Target, NDR1/HIN1-like 2 from Prunus: MRPSLEARYKVTDASLSQFSMGSGNNLEYNLAANISVENPNKYSDYRYEKFIAVPSYGDEDLNEVSLSSFEVAKKNTSALTPLVFKGQKSVSLKGDAASKLKSGSVFEIVLKLKIKVMSRAGKVEIYNEYKEECKLKVPLLNSKEKASEKFESTDCKKYNLISAQVGSTSSGIKVI

Starting minibinder, 69 residues: DDDDEEEELLRRLERLLEENGLYVEIDDGNLWFDFGGQDDDDDEDDAYRRFMYLLEEFFDMLEEEEDEQ

Predicted structure:
């Protein structure tokens, strides 16, 4: 059973405008992802102090995107500014990941999120730090785009909890 | 005053968590919980979920006290 205060993360759309091997095992990519954040807490806004996203393909992490702080009001859902992961990386892909890169049009990408969020009970600040993982099937758009690809909205899943901290807003709070 | 109220809230939350078996570490006046385990994920999920349920109970208690005033 999921706790009622637990924030929920959903990738509502994602697409690749580039996803191919260049020379020298150099993966070239351009991924866009839309994420929504639901704050089910009726007592507190959620303030995000850290929101870092890293897409991964075939166990190879691509580039990291970090968002500035933002808030999601109590009992509300916010659509984040679309995230764009663009670049190239030297990779060592094996098995199905390598094969599908040559001929595929839909790719399995794991979007990893590293999150630190604050809620407030009176003057007490409560920080939770954890990771989420979103297992995506992302279409490549540069072929016959009307034909086949449709991204299905995907819930992310809490993957690893690092810590919680409860304390005051004053200085001296240090932490993870 | 405000500092006393905050400290009282922290002590109340600490007591609630400890009575329910959540170990608390104090650092510079803050309560600390390390839920992170490396590879043993079943117990970690249970502790985190218990923390979040207890935290909701704590929010509920505070709201009820405000309504009674």
């Amino acid at each position: 059973m999921r706790p009622s205060l637990e924030a929920r993360y959903k990738v509502t759309d994602a697409s690749l405008s580039q996803f191919s091997m260049g020379s020298g095992n150099n993966l070239e990519y351009n991924l866009a992802a839309n994420i929504s954040v639901e704050n089910p807490n009726k007592y507190s806004d959620y303030r995000y102090e850290k929101f870092i996203a890293v897409p991964s393909y075939g166990d190879e992490d691509l580039n990291e995107v970090s968002l500035s702080s933002f808030e999601v009001a109590k009992k509300n859902t916010s659509a984040l500014t679309p995230l764009v992961f663009k670049g190239q990386k030297s990779v060592s892909l094996k098995g199905d990941a390598a094969s599908k890169l040559k001929s595929g049009s839909v790719f399995e990408i794991v979007l990893k999120l590293k999150i630190k969020v604050m809620s407030r009970a009176g003057k007490v600040e409560i920080y939770n730090e954890y990771k989420e993982e979103c297992k995506l099937k992302v279409p490549l758009l540069n072929s016959k785009e009307k034909a086949s690809e449709k991204f299905e909205s995907t819930d992310c899943k809490k993957y690893n909890l690092i810590s919680a901290q409860v304390g005051s807003t004053s200085s001296g709070i240090k932490v993870i | 005053d405000d500092d006393d109220e905050e400290e009282e809230l922290l002590r109340r939350l600490e007591r609630l968590l400890e009575e329910n078996g959540l170990y608390v570490e104090i650092d510079d006046g803050n309560l600390w919980f390390d839920f992170g385990g490396q590879d043993d994920d079943d117990d970690e999920d249970d502790a985190y979920r218990r923390f979040m349920y207890l935290l909701e109970e704590f929010f509920d208690m505070l709201e009820e006290e405000e309504d009674e005033q």

The site comprised target strands spanning Ser119 to Tyr130 and Lys158 to Ser168, with loops around Leu5 and Tyr43. The binder's second strand paired with the target backbone at Ala164 and Val166. Its first helix lay beside target Lys123 and Val124, and its second ran from target Leu161 to Tyr43. All structures and effects described here were computed predictions, not measurements. Each variant was made from, and compared with, the best design so far, termed the reference.

## Variant 1

Phe33Val with Phe58Trp left predicted affinity essentially unchanged, and neither was kept. In the binder's strand, Val33 preserved the backbone hydrogen bond to target Ala164 but lost the packing against it. In the second helix, Trp58 reached beyond target Ala121 to Val124 and Ile126. Loss and gain may have cancelled.

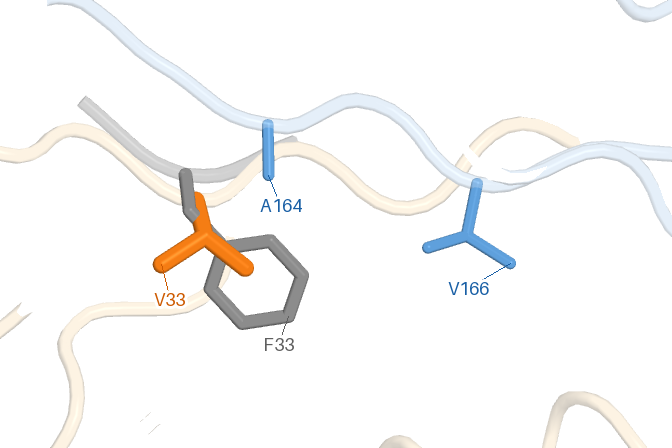
Phe33Val beside target Ala164 and Val166, with the old side chain gray, the new one orange and target residues blue. In every panel, a dashed line is a polar contact in that particular model; the text goes by what most predictions agree on, which may be fewer bonds.

## Variant 2

Glu6Val, Phe35Gln and Leu55Tyr were predicted to destabilize the complex. In the reference, binder Glu6 hydrogen-bonded to target Ser168, Phe35 lay against target Leu161, Ser163 and Ala164, and Leu55 met target Leu5 and Ile126. The variant could not be placed reliably, so its new contacts were unknown.

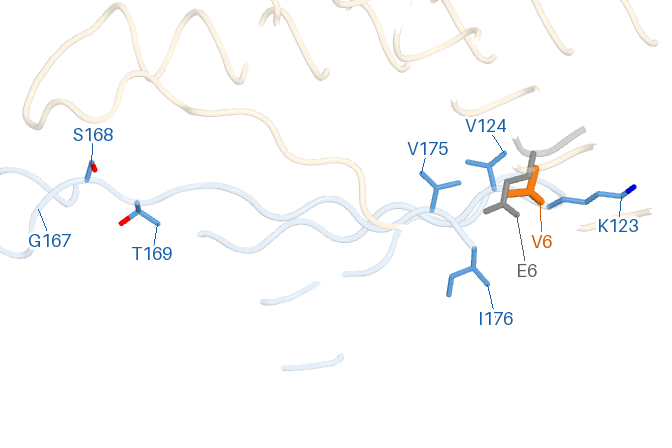
Glu6Val with target Lys123, Val124 and Ser168.

## Variant 3

Predicted affinity rose with Phe33Val, Tyr48Trp and Phe51Tyr, which entered the reference. In the second helix, Trp48 retained target Lys158 and Leu161 and added Asn128 and Tyr130. Tyr51 traded nonpolar contacts for a hydrogen bond to target Asn128, while Val33 made no persistent contact. The broader ring and added hydroxyl plausibly suited this partly polar patch, although neither was tested alone.

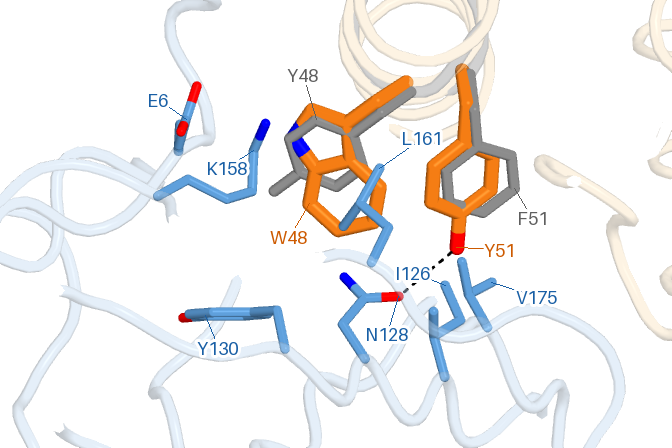
Tyr48Trp and Phe51Tyr with target Asn128, Tyr130, Lys158 and Leu161.

## Variant 4

Glu5Tyr, Asn30Pro and Trp32Tyr were expected to reduce affinity greatly. Binder positions 5 and 30 had little contact before or after, and Tyr32 added target Ser163 and Ile176, so the contacts offered no clear explanation. Proline, which lacks an amide hydrogen and restricts the backbone, may have strained the binder's strand.

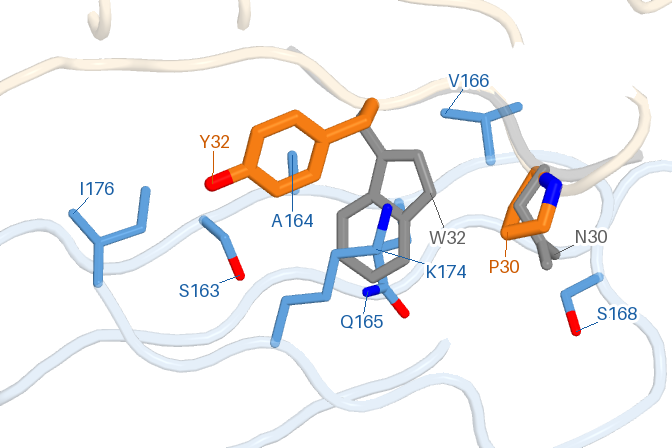
Trp32Tyr and Asn30Pro with target Ser163, Gln165, Lys174 and Ile176.

## Variant 5

With Leu9Arg, Leu31Phe and Phe59Ile, predicted affinity fell sharply, and no dependable binding arrangement emerged. Binder Phe59 had nestled among target Leu5, Tyr43, Ser44, Arg120, Ala121 and Ile126, and Leu9 had touched target Val124. Removing that ring or placing a charge beside valine could have been costly, as could extra bulk at position 31.

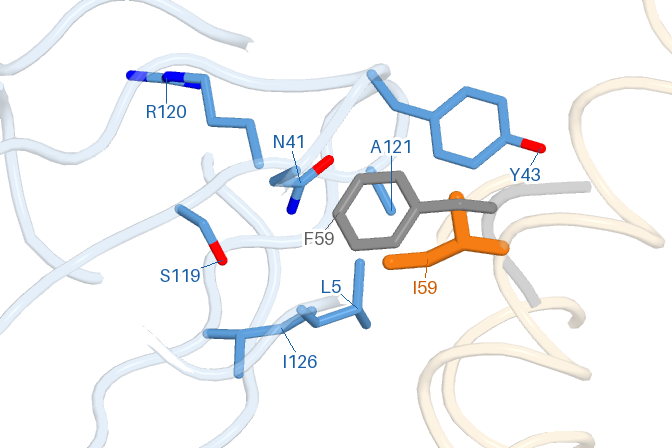
Phe59Ile with target Leu5, Tyr43, Arg120, Ala121 and Ile126.

## Variant 6

Phe35Tyr, Met52Phe and Glu56Met were predicted to destabilize the complex substantially. The binder's loop residue 35 lost target Leu161, and Met56 gave up the hydrogen bond to target Ser4. Phe52 left target Pro3 and Leu5 and reached Asn128 and Tyr130, which binder Trp48 vacated, suggesting that the rings competed for one surface.

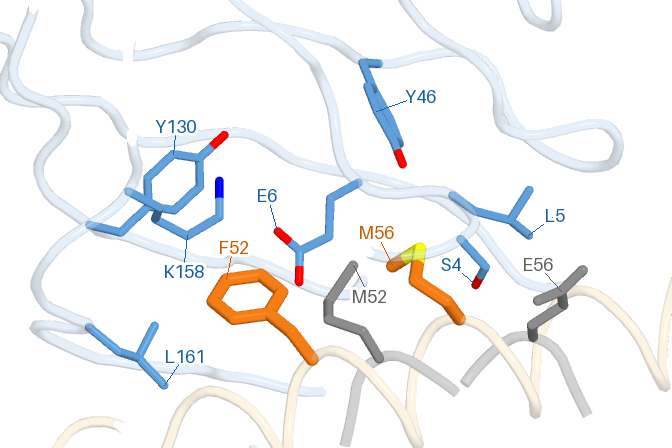
Met52Phe and Glu56Met with target Ser4, Leu5, Glu6 and Tyr130.

## Variant 7

Leu10Ile and Asp45Phe were expected to enhance affinity greatly, and both were carried forward. Ile10 touched target Val124, as leucine had. In the second helix, Asp45 had only grazed target Lys158, whereas Phe45 lay against Lys158, Tyr159 and Leu161. This added nonpolar coverage was the likelier cause, though the replacements were not separated.

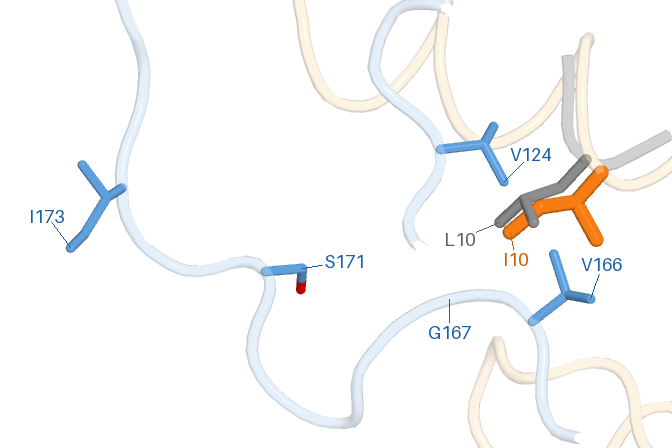
Leu10Ile with target Val124, Val166 and Gly167.

## Variant 8

Predicted affinity fell with Arg49Tyr, Met52Glu and Phe59Leu. Tyr49 still met target Pro3, but Glu52 lost target Leu5 and brought a negative charge near target Glu6. Leu59 no longer reached target Ser44, Arg120 or Ile126. Repulsion and a less well filled pocket may both have contributed.

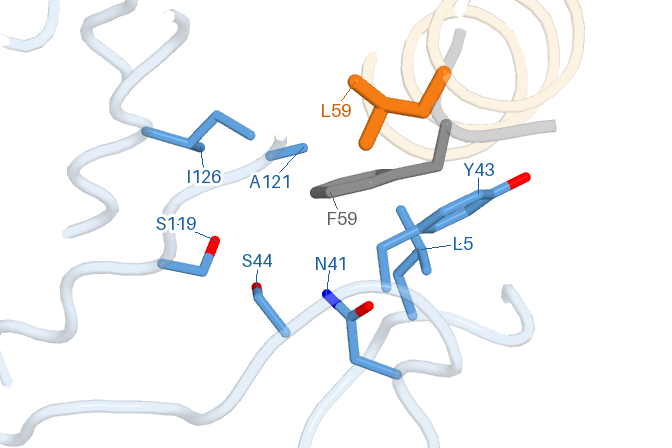
Phe59Leu with target Leu5, Tyr43, Ser44, Ala121 and Ile126.

## Variant 9

The combination of Ile10Gly, Phe45Met and Leu62Thr was expected to reduce affinity. Gly10 and Thr62 scarcely reached their former target partners, Val124 and Ala121, and Met45 lost target Tyr159. The binder also shifted, consistent with thinner hydrophobic packing along both helices.

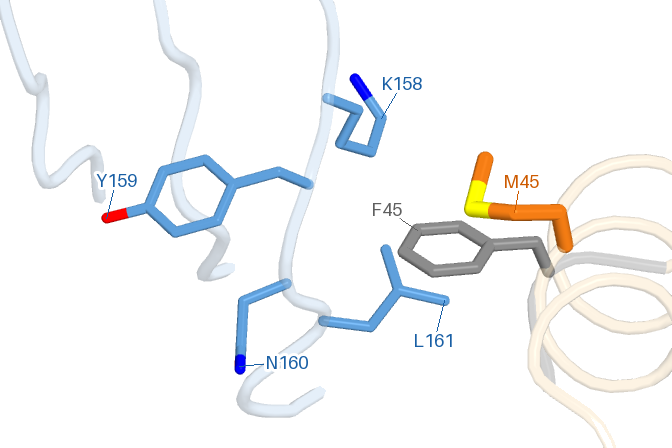
Phe45Met with target Lys158, Tyr159, Asn160 and Leu161.

## Variant 10

Asp1Gly, Glu6Asp and Glu56Asp produced a large fall in predicted affinity. Binder position 1 stayed off the interface, and Asp6 gained hydrogen bonds to target Ser168 and Ser170. The shorter Asp56, however, lost its bond to target Ser4. That loss, together with aspartate's poorer fit in helices, may have outweighed the gains.

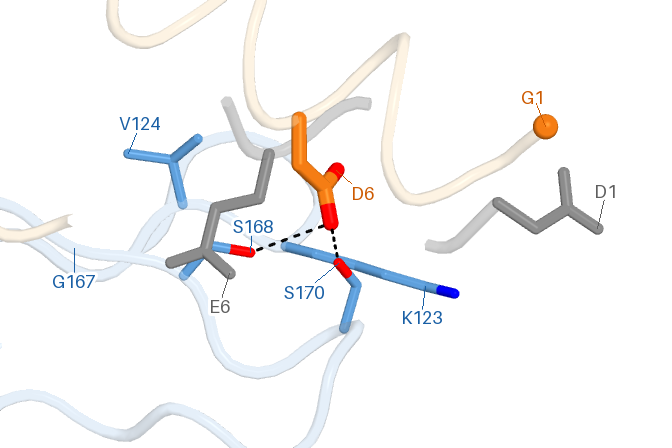
Glu6Asp and Asp1Gly with target Lys123, Ser168 and Ser170.

## Variant 11

Glu44Asp, Asp60Leu and Leu62Ala, all in the second helix, were predicted to destabilize the complex. Asp44 lost contact with target Leu161, and Leu60 could not keep the hydrogen bond to target Tyr43. Ala62 still touched target Ala121, so the first two losses offered the more visible explanation.

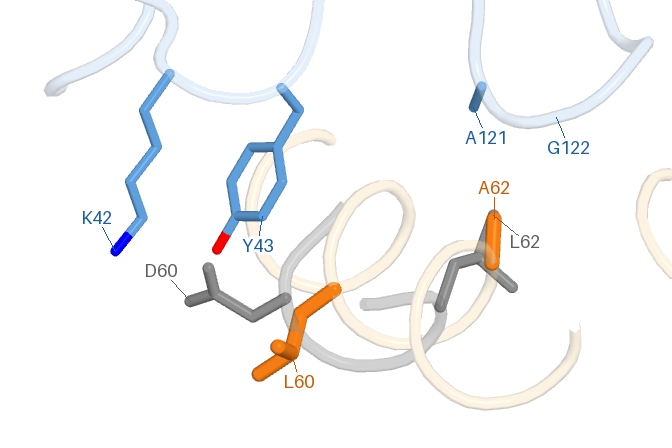
Leu62Ala and Asp60Leu with target Tyr43 and Ala121.

## Variant 12

Predicted affinity dropped steeply with Asp2Asn, Asp28Asn and Phe35His. At binder position 2, a salt bridge to target Lys123 became a hydrogen bond, while position 28 remained outside the interface. His35 lost phenylalanine's packing against target Leu161 and Ala164, perhaps because the more polar ring suited them poorly.

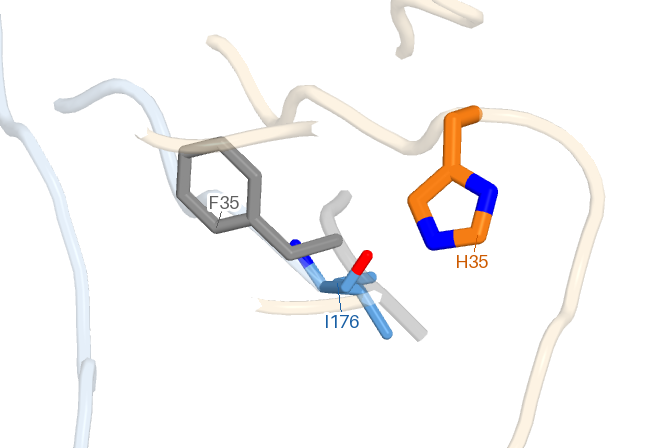
Phe35His with target Ile176, the old binder superposed on the new pose.

## Variant 13

Leu31Ala and Leu62Tyr were expected to reduce affinity markedly. Ala31 kept its backbone pairing with target Val166 but lost the side-chain packing, and binder Val33 and Phe35 ceased to lie against target Ala164. Tyr62 gained a hydrogen bond to the backbone of target Gly122, which apparently did not compensate for looser packing along the strand.

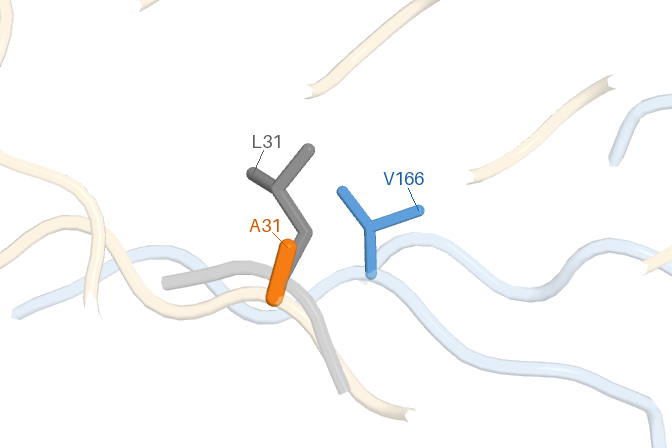
Leu31Ala with target Val166.

## Variant 14

Together, Asn30Pro and Leu62Val were predicted to destabilize the complex. Pro30 lost asparagine's hydrogen bond to target Gln165 and its contact with Gly167, whereas Val62 remained against target Ala121. This pointed toward the proline without excluding a cost from the smaller valine.

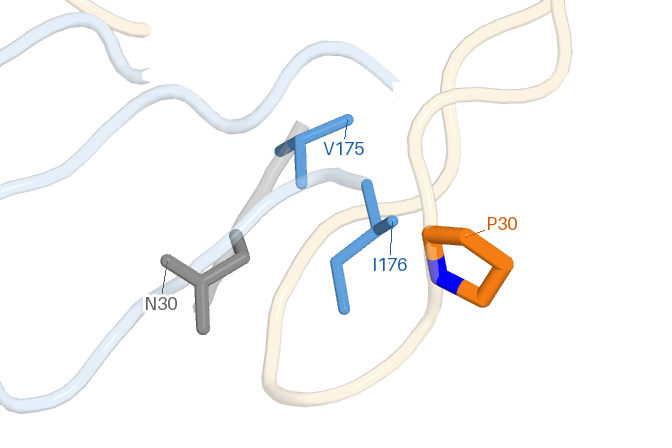
Asn30Pro with target Val175 and Ile176, the old binder superposed on the new pose.

## Variant 15

Glu6Ala, Arg49Asp and Phe58Trp were predicted to stabilize the complex and joined the reference. Ala6, like the glutamate before it, made only marginal contact. Asp49 kept target Pro3 but sat near the like-charged target Glu6. Trp58 again added target Val124 and Ile126, a plausible benefit, although it had brought no net gain alongside Phe33Val in variant 1. Alanine may also have steadied the first helix.

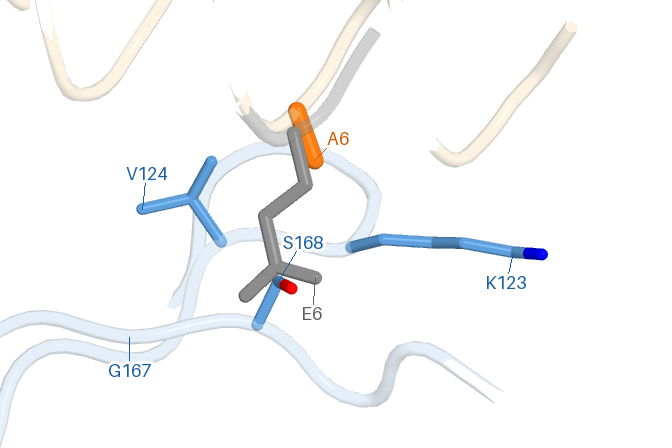
Glu6Ala with target Lys123, Val124, Gly167 and Ser168.

## Variant 16

With Asn30Pro, Trp32Tyr and Glu65Leu, predicted affinity fell. Pro30 touched target Ile173 but forfeited the hydrogen bond to target Gln165. Tyr32 preserved packing against Gln165, and binder position 65 stayed clear of the target. All variants containing Pro30 fared poorly, implicating it even though it was never introduced alone.

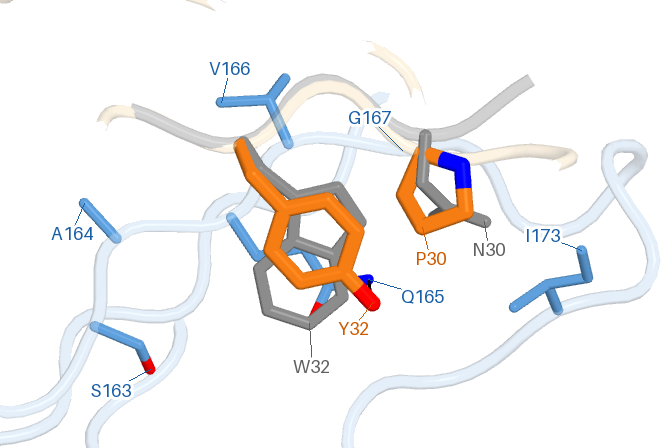
Asn30Pro and Trp32Tyr with target Gln165 and Ile173.

## Final design and target preferences

Variant 15 was the best overall, with predicted affinity far above that of the start. It carried Glu6Ala, Leu10Ile, Phe33Val, Asp45Phe, Tyr48Trp, Arg49Asp, Phe51Tyr and Phe58Trp.

Final sequence: DDDDEAEELIRRLERLLEENGLYVEIDDGNLWVDFGGQDDDDDEFDAWDRYMYLLEEWFDMLEEEEDEQ

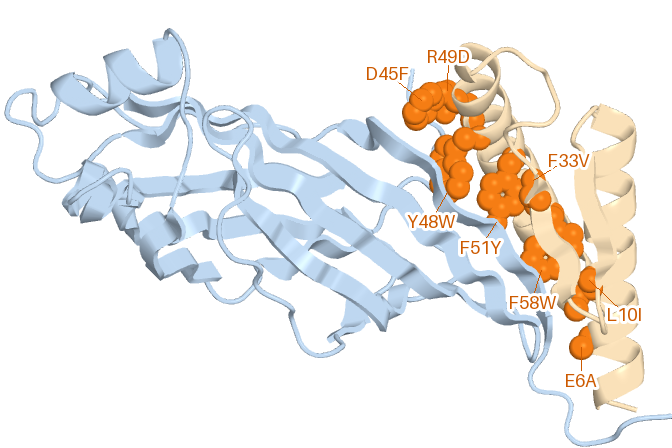
The final complex, with the target pale blue, the binder pale orange and side chains differing from the start as orange spheres.

The predictions favored a second helix rich in aromatic side chains: Phe45 and Trp48 over target Lys158 and Leu161, Tyr51 bonded to target Asn128, Trp58 across target Ala121, Val124 and Ile126, and Phe59 between target Leu5 and Tyr43. They also favored strand pairing through binder positions 31 and 33, with nonpolar support from Leu31 at target Val166, Phe35 at target Leu161, Leu9 and Ile10 at target Val124, and Met52 at target Pro3 and Leu5. The preferred polar links joined binder Asp2, Asn30, Glu56 and Asp60 to target Lys123, Gln165, Ser4 and Tyr43, respectively.

Because replacements came in groups, individual preferences remained inferences. On that basis, the predictions argued against proline at binder position 30, more polar residues at 35, a negative charge or bulky ring at 52, smaller side chains at 31, 45 or 59, and replacement of Glu56 or Leu62.